# Study Guide: A Nanobody Against a DUF2993 Domain-Containing Protein

The target is a bacterial DUF2993 domain-containing protein, and the sequence below may be one domain of it. The binder is a nanobody, numbered sequentially along its chain rather than by an antibody scheme.

Target sequence: MKIELSEEFLNKILPKIIKIQNVSNLRVEILENFINVKGSYLFIPFNFKLELLKISGSKISFLVEGAFSNFLPNINQKGIKFENKILEIDISQYIQDIEVRNMIIENGKVIIEL

Starting binder sequence: DVQLVESGGGSVQAGGSLRLSCAASGKNFRILLAGWFRQAPGKEREGVAAGFSGTGEKYYADSVKGRFTVSLDNAENTVYLQMNSLKPEDTALYYCAALVEIFGPGKPGEKELYWGQGTQVTVSS

Co-folded model of the target and the binder:
């Protein structure tokens, strides 16, 4: 089974499900093989690059690159963990009994193979 | 825990200068990012200036660029705000904030944001 998530869809839902203190204007830009995450921490704009690092069971991990990646607070909320430049998303928090077999990052969309 | 204490606020005539200081104290911490915010009566708190300890990068609100300078003394764990060419519109309660890395049992390298109590700056015409 494949789930396709467009850049447009992700930008509509991310502000509703990701509540990080002191972060505003959070949005994503999905490019070939990587994702740019843009926003502001307090009043300071940031732009991080996510590269797929690992898939394990229901968990997808990304390496977070960018000037501010070491300076953001750690995040640990439902299915979303950020620590030590690694962003981990656990899809089992949203869909029960699921394993992730593959993830493909294409220009404008993400494809998750289950 | 980390504590932030501001000093250097006061009253000054328009066109004058003030230098704010914010000393961070505590055990087993380092400052990653520190800066200044301000809140005038009836307004929301706004960011003024911030500096990064590692890269030395600095960021300023448009309203203060060219007049204010933020600096961080890593050896003294103290962040400064030099405010020049002050205007009545700069009148506000100024807060220090610092994102720090805390080293402790069970949570090595945890990052937390701390706020000071604020120091009043009043600029008369």
């Amino acid at each position: 089974m494949k789930i396709e998530l467009s850049e447009e869809f992700l930008n509509k839902i991310l502000p509703k499900i990701i509540k990080i203190q002191n972060v505003s204007n959070l949005r994503v830009e999905i490019l070939e093989n990587f994702i740019n995450v843009k926003g502001s921490y307090l009043f300071i704009p940031f732009n991080f690059k996510l590269e797929l690092l690992k898939i394990s069971g229901s968990k997808i991990s990304f390496l977070v690159e960018g000037a501010f990646s070491n300076f953001l607070p750690n995040i640990n909320q439902k299915g979303i963990k950020f620590e030590n430049k690694i962003l981990e998303i656990d899809i089992s928090q949203y869909i029960q009994d699921i394993e992730v077999r593959n993830m493909i990052i294409e220009n404008g969309k993400v494809i998750i193979e289950l | 825990d980390v504590q932030l204490v501001e000093s250097g606020g006061g009253s000054v005539q328009a066109g004058g200068s003030l230098r704010l200081s914010c000393a961070a104290s505590g055990k087993n911490f380092r400052i990653l990012l520190a800066g200044w915010f301000r809140q005038a009566p009836g307004k929301e708190r706004e960011g003024v200036a911030a500096g990064f300890s590692g890269t030395g990068e600095k960021y300023y609100a448009d309203s203060v660029k060219g007049r204010f300078t933020v600096s961080l003394d890593n050896a003294e764990n103290t962040v400064y705000l030099q405010m020049n060419s002050l205007k009545p519109e700069d009148t506000a309660l100024y807060y220090c904030a610092a994102l720090v890395e805390i080293f402790g049992p069970g949570k090595p390298g945890e990052k937390e944001l701390y706020w000071g109590q604020g120091t009043q700056v009043t600029v008369s015409s």

The modelled site is mostly greasy. A helix offers the target's Phe68, Asn70 and Phe71, strands offer Tyr41, Ile44 and Pro45, and loops supply Asn22, Leu42, Phe43, Leu72, Pro73 and Asn74. In the starting binder, CDR1 residues Leu32 and Leu33, CDR2 residues Ala50, Phe52 and Tyr59, CDR3 residues Leu99, Lys111 and Leu113, and framework Phe37 all face this surface.

Structures and outcomes alike are computed, not measured at the bench, so whether any of these designs really binds is unknown. Each mutant is compared with the running best, which at first is the starting binder.

## L33T and L99I

Problem: Evaluate L33T in CDR1 together with L99I in CDR3: better binder, worse binder, or equivalent?

Solution: Worse binder, by prediction. In the running best, Leu33 rests on the target's Tyr41 and Ile44, while Leu99 covers its Phe71 and Pro73. Neither new side chain is placed reliably in the model, so its contacts cannot be read. Threonine's added polarity may suit this greasy patch poorly, but the two mutations are not separated. The running best is unchanged.

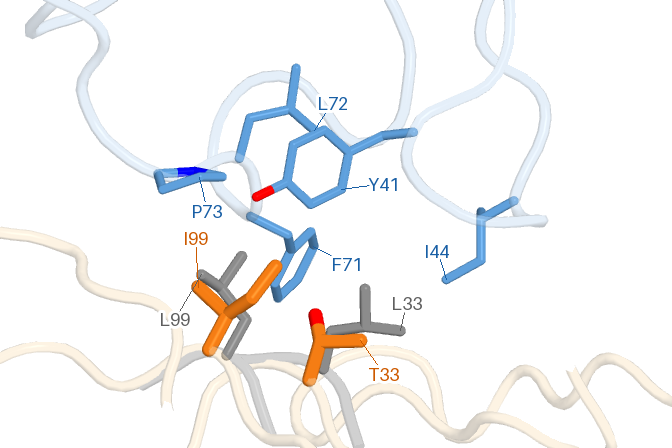
L33T and L99I, with the old side chains in gray, the new ones in orange, and target residues Tyr41, Ile44, Phe71, Leu72 and Pro73 in blue. In every panel, a dashed line is a polar contact in that particular model; the description keeps to bonds found in a majority of the models.

## Y59G and L113T

Problem: Predict the direction in which Y59G in CDR2, combined with L113T in CDR3, shifts affinity for the target.

Solution: Downward; affinity likely drops, and by a large margin. Tyr59 lies against the target's Ile44 and Pro45, and Leu113 against its Leu42. The model gives no dependable position for either replacement. Glycine has no side chain to cover anything and threonine is smaller and more polar than leucine, so lost greasy contact is a plausible cause, though the shares are unknown. The running best stays.

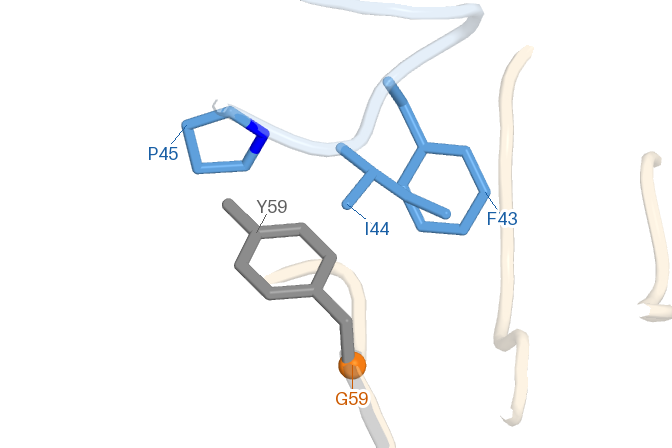
Y59G laid onto the earlier design's pose, with target residues Phe43, Ile44 and Pro45.

## L99V and E112K

Problem: Thinking about L99V plus E112K, both in CDR3, for the binder. Worth it?

Solution: Probably, yes. A plain gain in binding is predicted, and this mutant becomes the running best. Leu99 touches the target's Phe71 and Pro73; Val99 keeps only Pro73. Glu112 has no steady contact, and Lys112 just grazes Pro73. Nearby, Lys111 trades a side-chain hydrogen bond to the backbone of Leu72 for a backbone-to-backbone one with Asn74, and Leu33 lets go of Tyr41. The smaller valine may fit better beside Pro73, but this pair alone cannot say which mutation helps.

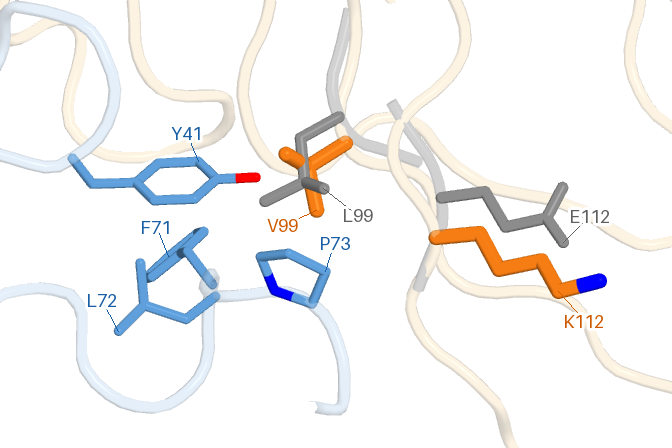
L99V and E112K, with target residues Tyr41, Phe71, Leu72 and Pro73.

## L32W and L113W

Problem: True or false: relative to the running best, L32W in CDR1 with L113W in CDR3 would favor binding to the target.

Solution: False; it would disfavor binding, strongly, according to the prediction. Leu32 covers the target's Phe71, and Leu113 lightly meets Asn22, Tyr41, Leu42 and Pro73. Neither tryptophan settles into a trustworthy position in the model. Tryptophan is greasy but much larger than leucine, so crowding is a reasonable inference for the pair. The running best carries on.

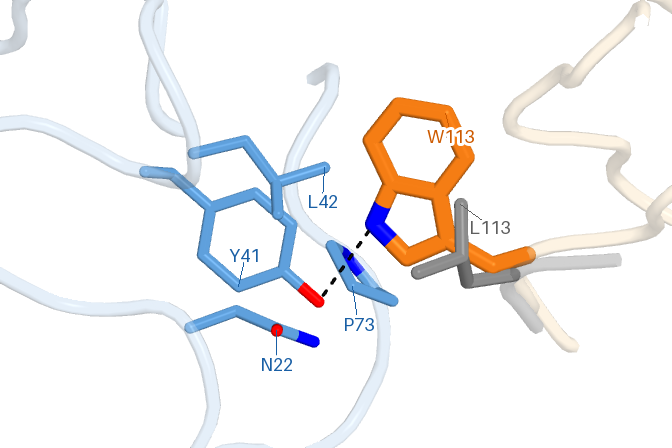
L113W, with target residues Asn22, Tyr41, Leu42 and Pro73.

## L113V

Problem: Tighter or looser binding after L113V, a single mutation in CDR3?

Solution: Looser, and the predicted loss is large. Leu113 has light contact with the target's Asn22, Tyr41, Leu42 and Pro73, whereas Val113 reaches only Asn22 and Tyr41. Elsewhere, Val99 comes away from Pro73 and Lys111 loses its backbone hydrogen bond with Asn74. Valine is shorter than leucine, which may leave this spot underfilled. The running best holds.

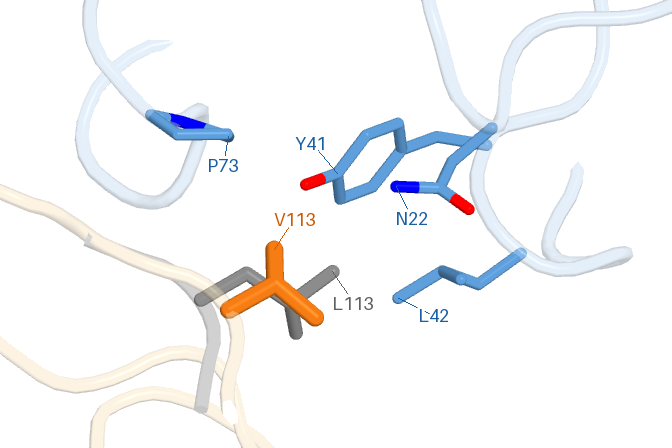
L113V, with target residues Asn22, Tyr41, Leu42 and Pro73.

## F52L

Problem: What happens to binding in the F52L variant, a single change in CDR2?

Solution: It likely goes up, by a large predicted margin, and the mutant becomes the running best. Phe52 sits against the target's Ile44, Phe68 and Phe71; Leu52 keeps the two phenylalanines and gives up Ile44. The gain therefore does not come from more contacts. One inference is that a smaller, still greasy side chain fits better against the helix.

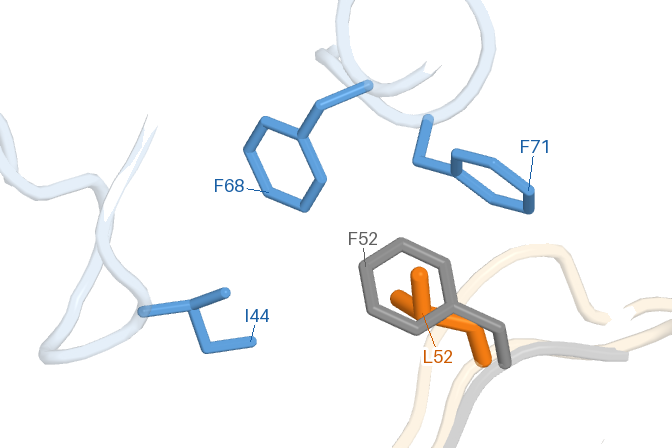
F52L, with target residues Ile44, Phe68 and Phe71.

## V99L

Problem: Evaluate V99L, which restores the starting residue in CDR3: better binder, worse binder, or equivalent?

Solution: Worse binder, and the predicted drop is large. Val99 lies on the target's Pro73; Leu99 moves to Phe71. Lys111 swaps its backbone bond with Asn74 for a side-chain bond to the backbone of Leu72, and framework Trp115 loses Leu42. Leucine's extra bulk may be what upsets this arrangement. Because this mutation stands alone, it shows that valine matters at 99 in this background, with Lys112 present. The running best is kept.

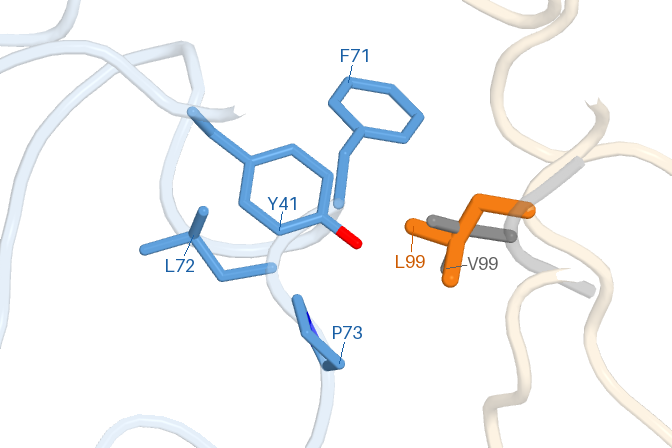
V99L, with target residues Tyr41, Phe71, Leu72 and Pro73.

## L33Q and Y59L

Problem: Predict the direction in which L33Q in CDR1 plus Y59L in CDR2 shifts affinity for the target.

Solution: Downward; affinity likely drops a great deal. Leu33 now covers the target's Ile44, Phe68 and Phe71, while Tyr59 covers Ile44 and Pro45. The model is unsure where either new side chain goes. Glutamine is polar and would probably sit badly among these greasy neighbors, but Y59L may share the blame. The running best does not change.

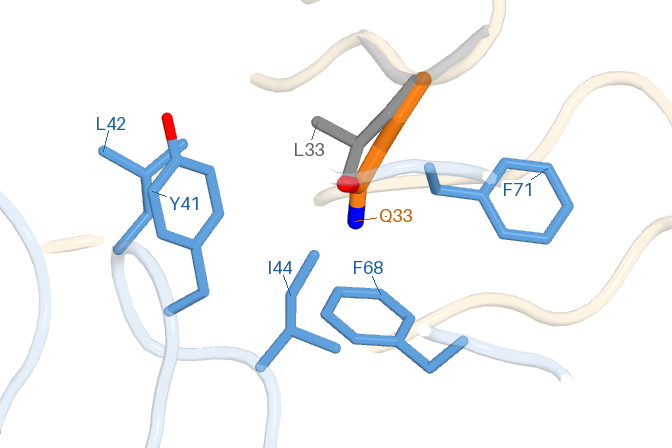
L33Q laid onto the earlier design's pose, with target residues Tyr41, Leu42, Ile44, Phe68 and Phe71.

## L32H

Problem: Thinking about L32H in CDR1 for the binder. Worth it?

Solution: Probably not; binding is predicted to fall, plainly though not drastically. His32 still lies on the target's Phe71, as Leu32 does, and the binder's Thr55 even gains contact there. The contact list thus does not explain the loss. Histidine is more polar than leucine, which may make it a poorer partner for phenylalanine. The running best remains in place.

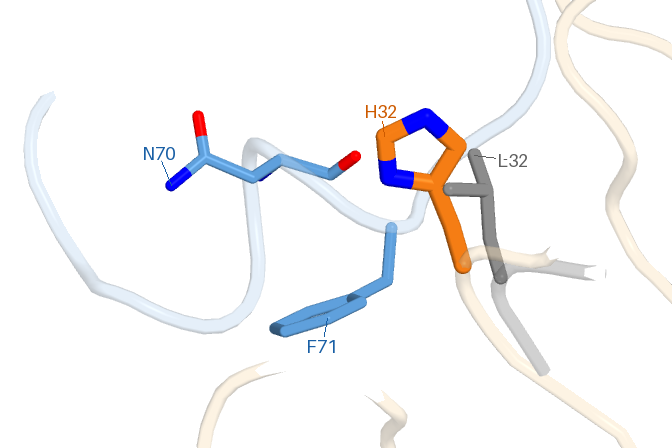
L32H, with target residues Asn70 and Phe71.

## S53I and V99L

Problem: True or false: relative to the running best, S53I in CDR2 with V99L in CDR3 would favor binding to the target.

Solution: False; it would disfavor binding, with a large predicted loss. Residue 53 only brushes the target's Phe71, as serine or as isoleucine. Leu99 replaces valine's contact with Pro73 by faint ones to Tyr41, Phe71 and Pro73. The Lys111 backbone bond with Asn74 and Trp115's contact with Leu42 both vanish, as they do with V99L alone. V99L by itself is already predicted to be far worse, so the effect of S53I stays unclear. The running best stands.

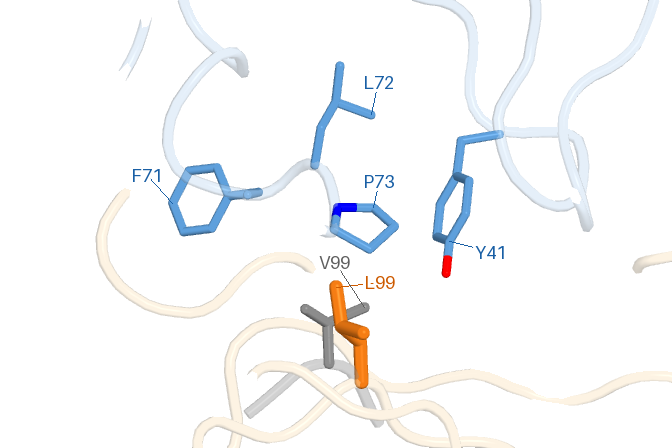
V99L in the mutant that also carries S53I, with target residues Tyr41, Phe71, Leu72 and Pro73.

## L33I and K112F

Problem: Tighter or looser binding after L33I in CDR1 and K112F in CDR3?

Solution: Looser, by a wide predicted margin. Leu33 meets the target's Ile44, Phe68 and Phe71; Ile33 meets Tyr41 and Phe71. Residue 112 grazes Pro73 either way. Leu52 gains Ile44, and Lys111 gains Asn70 and Phe71 but loses its backbone bond with Asn74. Isoleucine is as greasy as leucine, so its different shape may matter, but the mutations are not separated. The running best is retained.

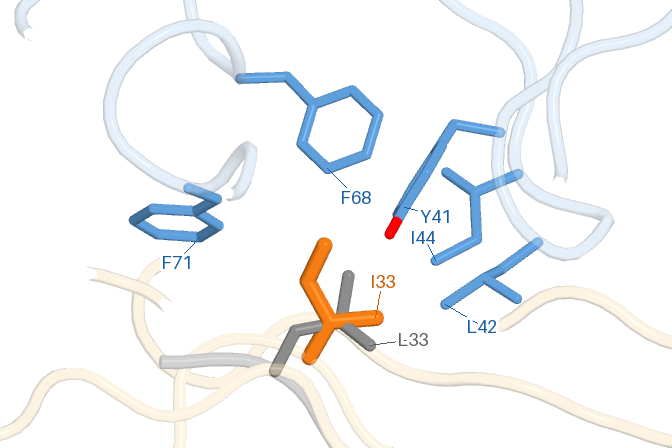
L33I, with target residues Tyr41, Leu42, Ile44, Phe68 and Phe71.

## V99D and L113F

Problem: What happens to binding in the V99D, L113F variant, with both mutations in CDR3?

Solution: It likely goes down, and far. Val99 rests on the target's Pro73, but Asp99 turns to Tyr41, with a hydrogen bond and packing. Phe113 keeps leucine's contact with Leu42. Further off, Leu33 and Ala50 lose Ile44, and Tyr59 exchanges Pro45 for Phe68. An acidic group is probably a poor substitute for a greasy one here, though L113F may also contribute. The running best is as before.

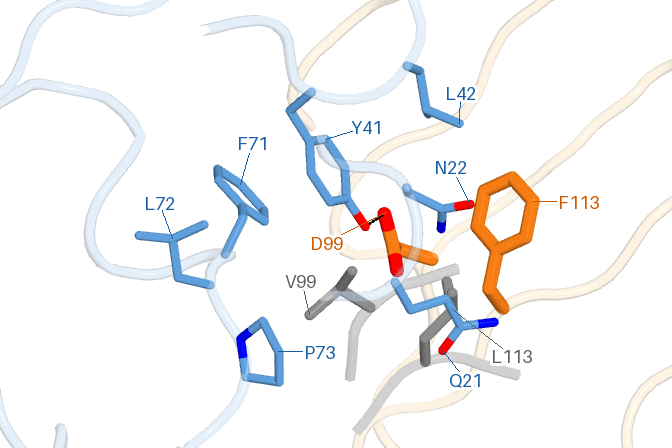
V99D and L113F, with target residues Gln21, Asn22, Tyr41, Leu42, Phe71, Leu72 and Pro73.

## S53N and Y59W

Problem: Evaluate S53N together with Y59W, both in CDR2: better binder, worse binder, or equivalent?

Solution: Worse binder, with a large predicted drop. Ser53 only brushes the target's Phe71, and Asn53 has no steady contact. Trp59 keeps tyrosine's Ile44 and Pro45 and adds Phe68. More contact at 59 does not rescue the design, and the contacts do not explain so large a loss. The running best stays put.

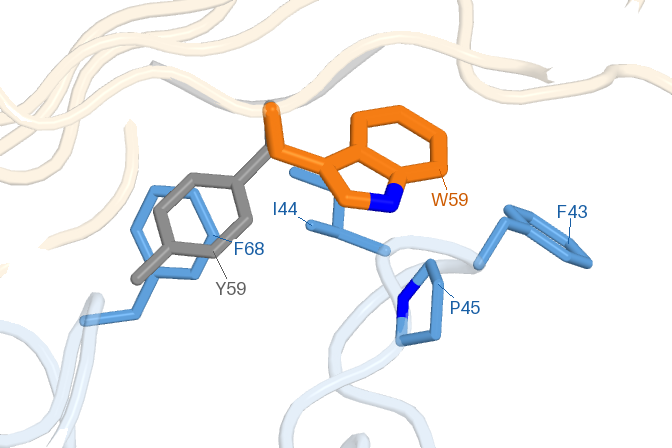
Y59W, with the old binder laid onto the new pose and target residues Phe43, Ile44, Pro45 and Phe68.

## L52I

Problem: Predict the direction in which L52I, a single mutation in CDR2, shifts affinity for the target.

Solution: Downward; affinity likely drops, by a plain amount. Leu52 and Ile52 both lie on the target's Phe68 and Phe71, so the contacts offer no explanation. The two side chains are equal in size and greasiness, which leaves their different branching as a tentative reason. The running best is not replaced.

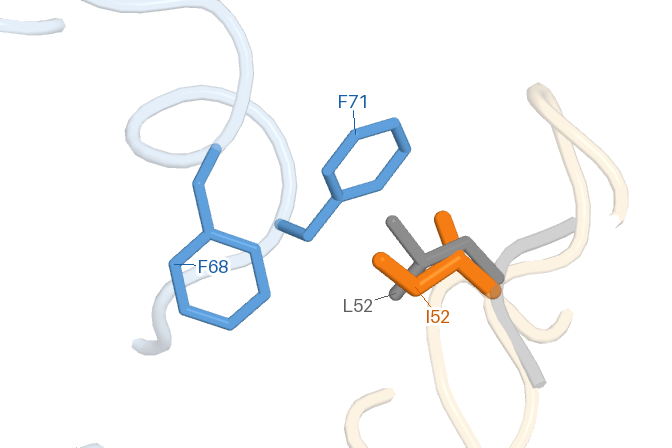
L52I, with target residues Phe68 and Phe71.

## L113R

Problem: Thinking about L113R in CDR3 for the binder. Worth it?

Solution: Probably not; binding is predicted to fall sharply. Leu113 covers the target's Leu42, whereas Arg113 forms hydrogen bonds with Gln21 and Asn22. Leu33 picks up contact with Leu42. The new polar bonds apparently do not repay the loss of a greasy side chain at 113. The running best continues.

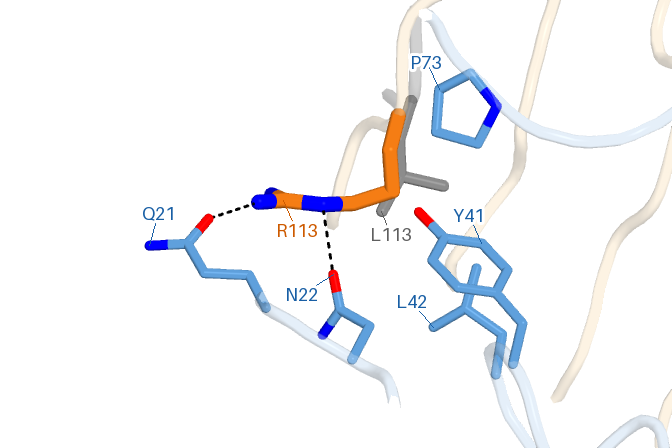
L113R, with target residues Gln21, Asn22, Tyr41, Leu42 and Pro73.

## L52I and S53T

Problem: True or false: relative to the running best, L52I with S53T, neighbors in CDR2, would favor binding to the target.

Solution: False; it would disfavor binding, a plain loss by prediction. Ile52 keeps leucine's contacts with the target's Phe68 and Phe71, while Thr53 gives up serine's faint touch on Phe71. L52I alone is also predicted to be worse, so S53T at least does not turn the result around. The running best is untouched.

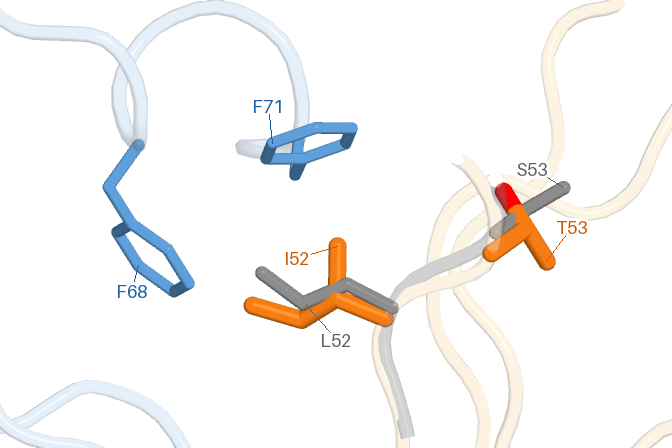
L52I and S53T, with target residues Phe68 and Phe71.

## T55F and L113Y

Problem: Tighter or looser binding after T55F in CDR2 and L113Y in CDR3?

Solution: Looser, by a plain predicted amount. Thr55 grazes the target's Phe71, and Phe55 has no steady contact at all. Tyr113 leaves Leu42 for Gln21 and Asn22. Leu33 and Ala97 move onto Leu42 and Leu52 gains Ile44, but Lys111 loses its backbone bond with Asn74. Tyrosine's polar, bulkier side chain may suit 113 less well than leucine, though T55F could also matter. The running best keeps its place.

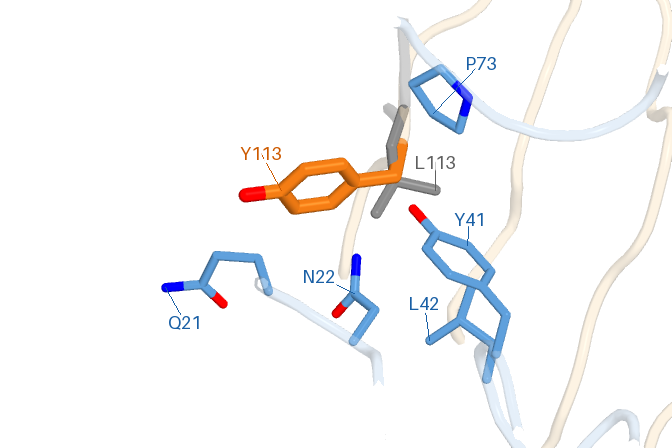
L113Y, with target residues Gln21, Asn22, Tyr41, Leu42 and Pro73.

## The Overall Best

The overall best is the starting binder carrying L99V, E112K and F52L. It is predicted to bind far better than the start, and its modelled interface is confident.

Final binder sequence: DVQLVESGGGSVQAGGSLRLSCAASGKNFRILLAGWFRQAPGKEREGVAAGLSGTGEKYYADSVKGRFTVSLDNAENTVYLQMNSLKPEDTALYYCAAVVEIFGPGKPGEKKLYWGQGTQVTVSS

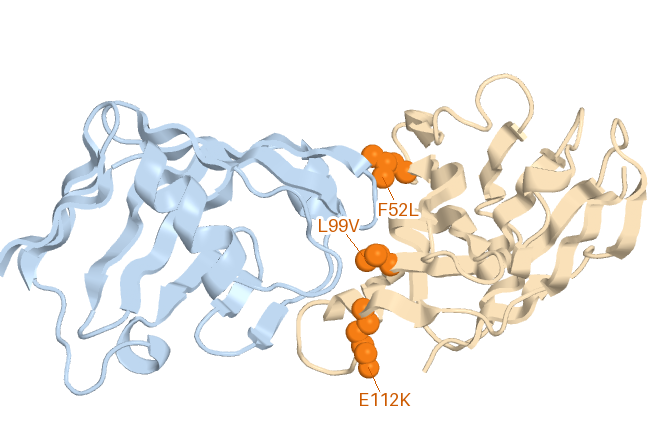
The whole final complex, with the target in pale blue, the binder in pale orange, and the side chains that differ from the start as orange spheres.

## What This Target Wants from a Binder

The predictions favor medium-sized, greasy side chains set against the target's greasy surface. The clearest lessons come from single mutations. Position 52 favors leucine over both phenylalanine and isoleucine, against Phe68 and Phe71. Position 99 favors valine beside Pro73; leucine alone is far worse, and isoleucine and aspartate also lose, though in company. Position 113 favors leucine on Leu42: valine and arginine each fail alone, and threonine, tryptophan, phenylalanine and tyrosine all appear in losing pairs. Position 32 favors leucine over histidine on Phe71.

Other positions carry more doubt. Every mutant that changes Leu33 or Tyr59 is predicted to be worse, but always with a second mutation, so keeping leucine at 33 and tyrosine at 59 is the cautious choice. Lys112 arrives with Val99, and its own share of the gain is unknown. Changes at 53 and 55 never accompany a gain, but are never tested alone.

Lys111, never mutated here, ties CDR3 to the target in the final model: its side chain bonds to the backbone of Asn70 and packs on Pro73, and its backbone bonds with that of Asn74. Phe37 and Ala50 on Phe43, with Trp115 on Leu42, complete the greasy contact.

What the predictions advise against is putting polar or charged groups in the greasy core, adding bulk at 99, and trimming 113. They also warn against counting contacts: F52L gains while touching less, and L52I loses while touching the same residues.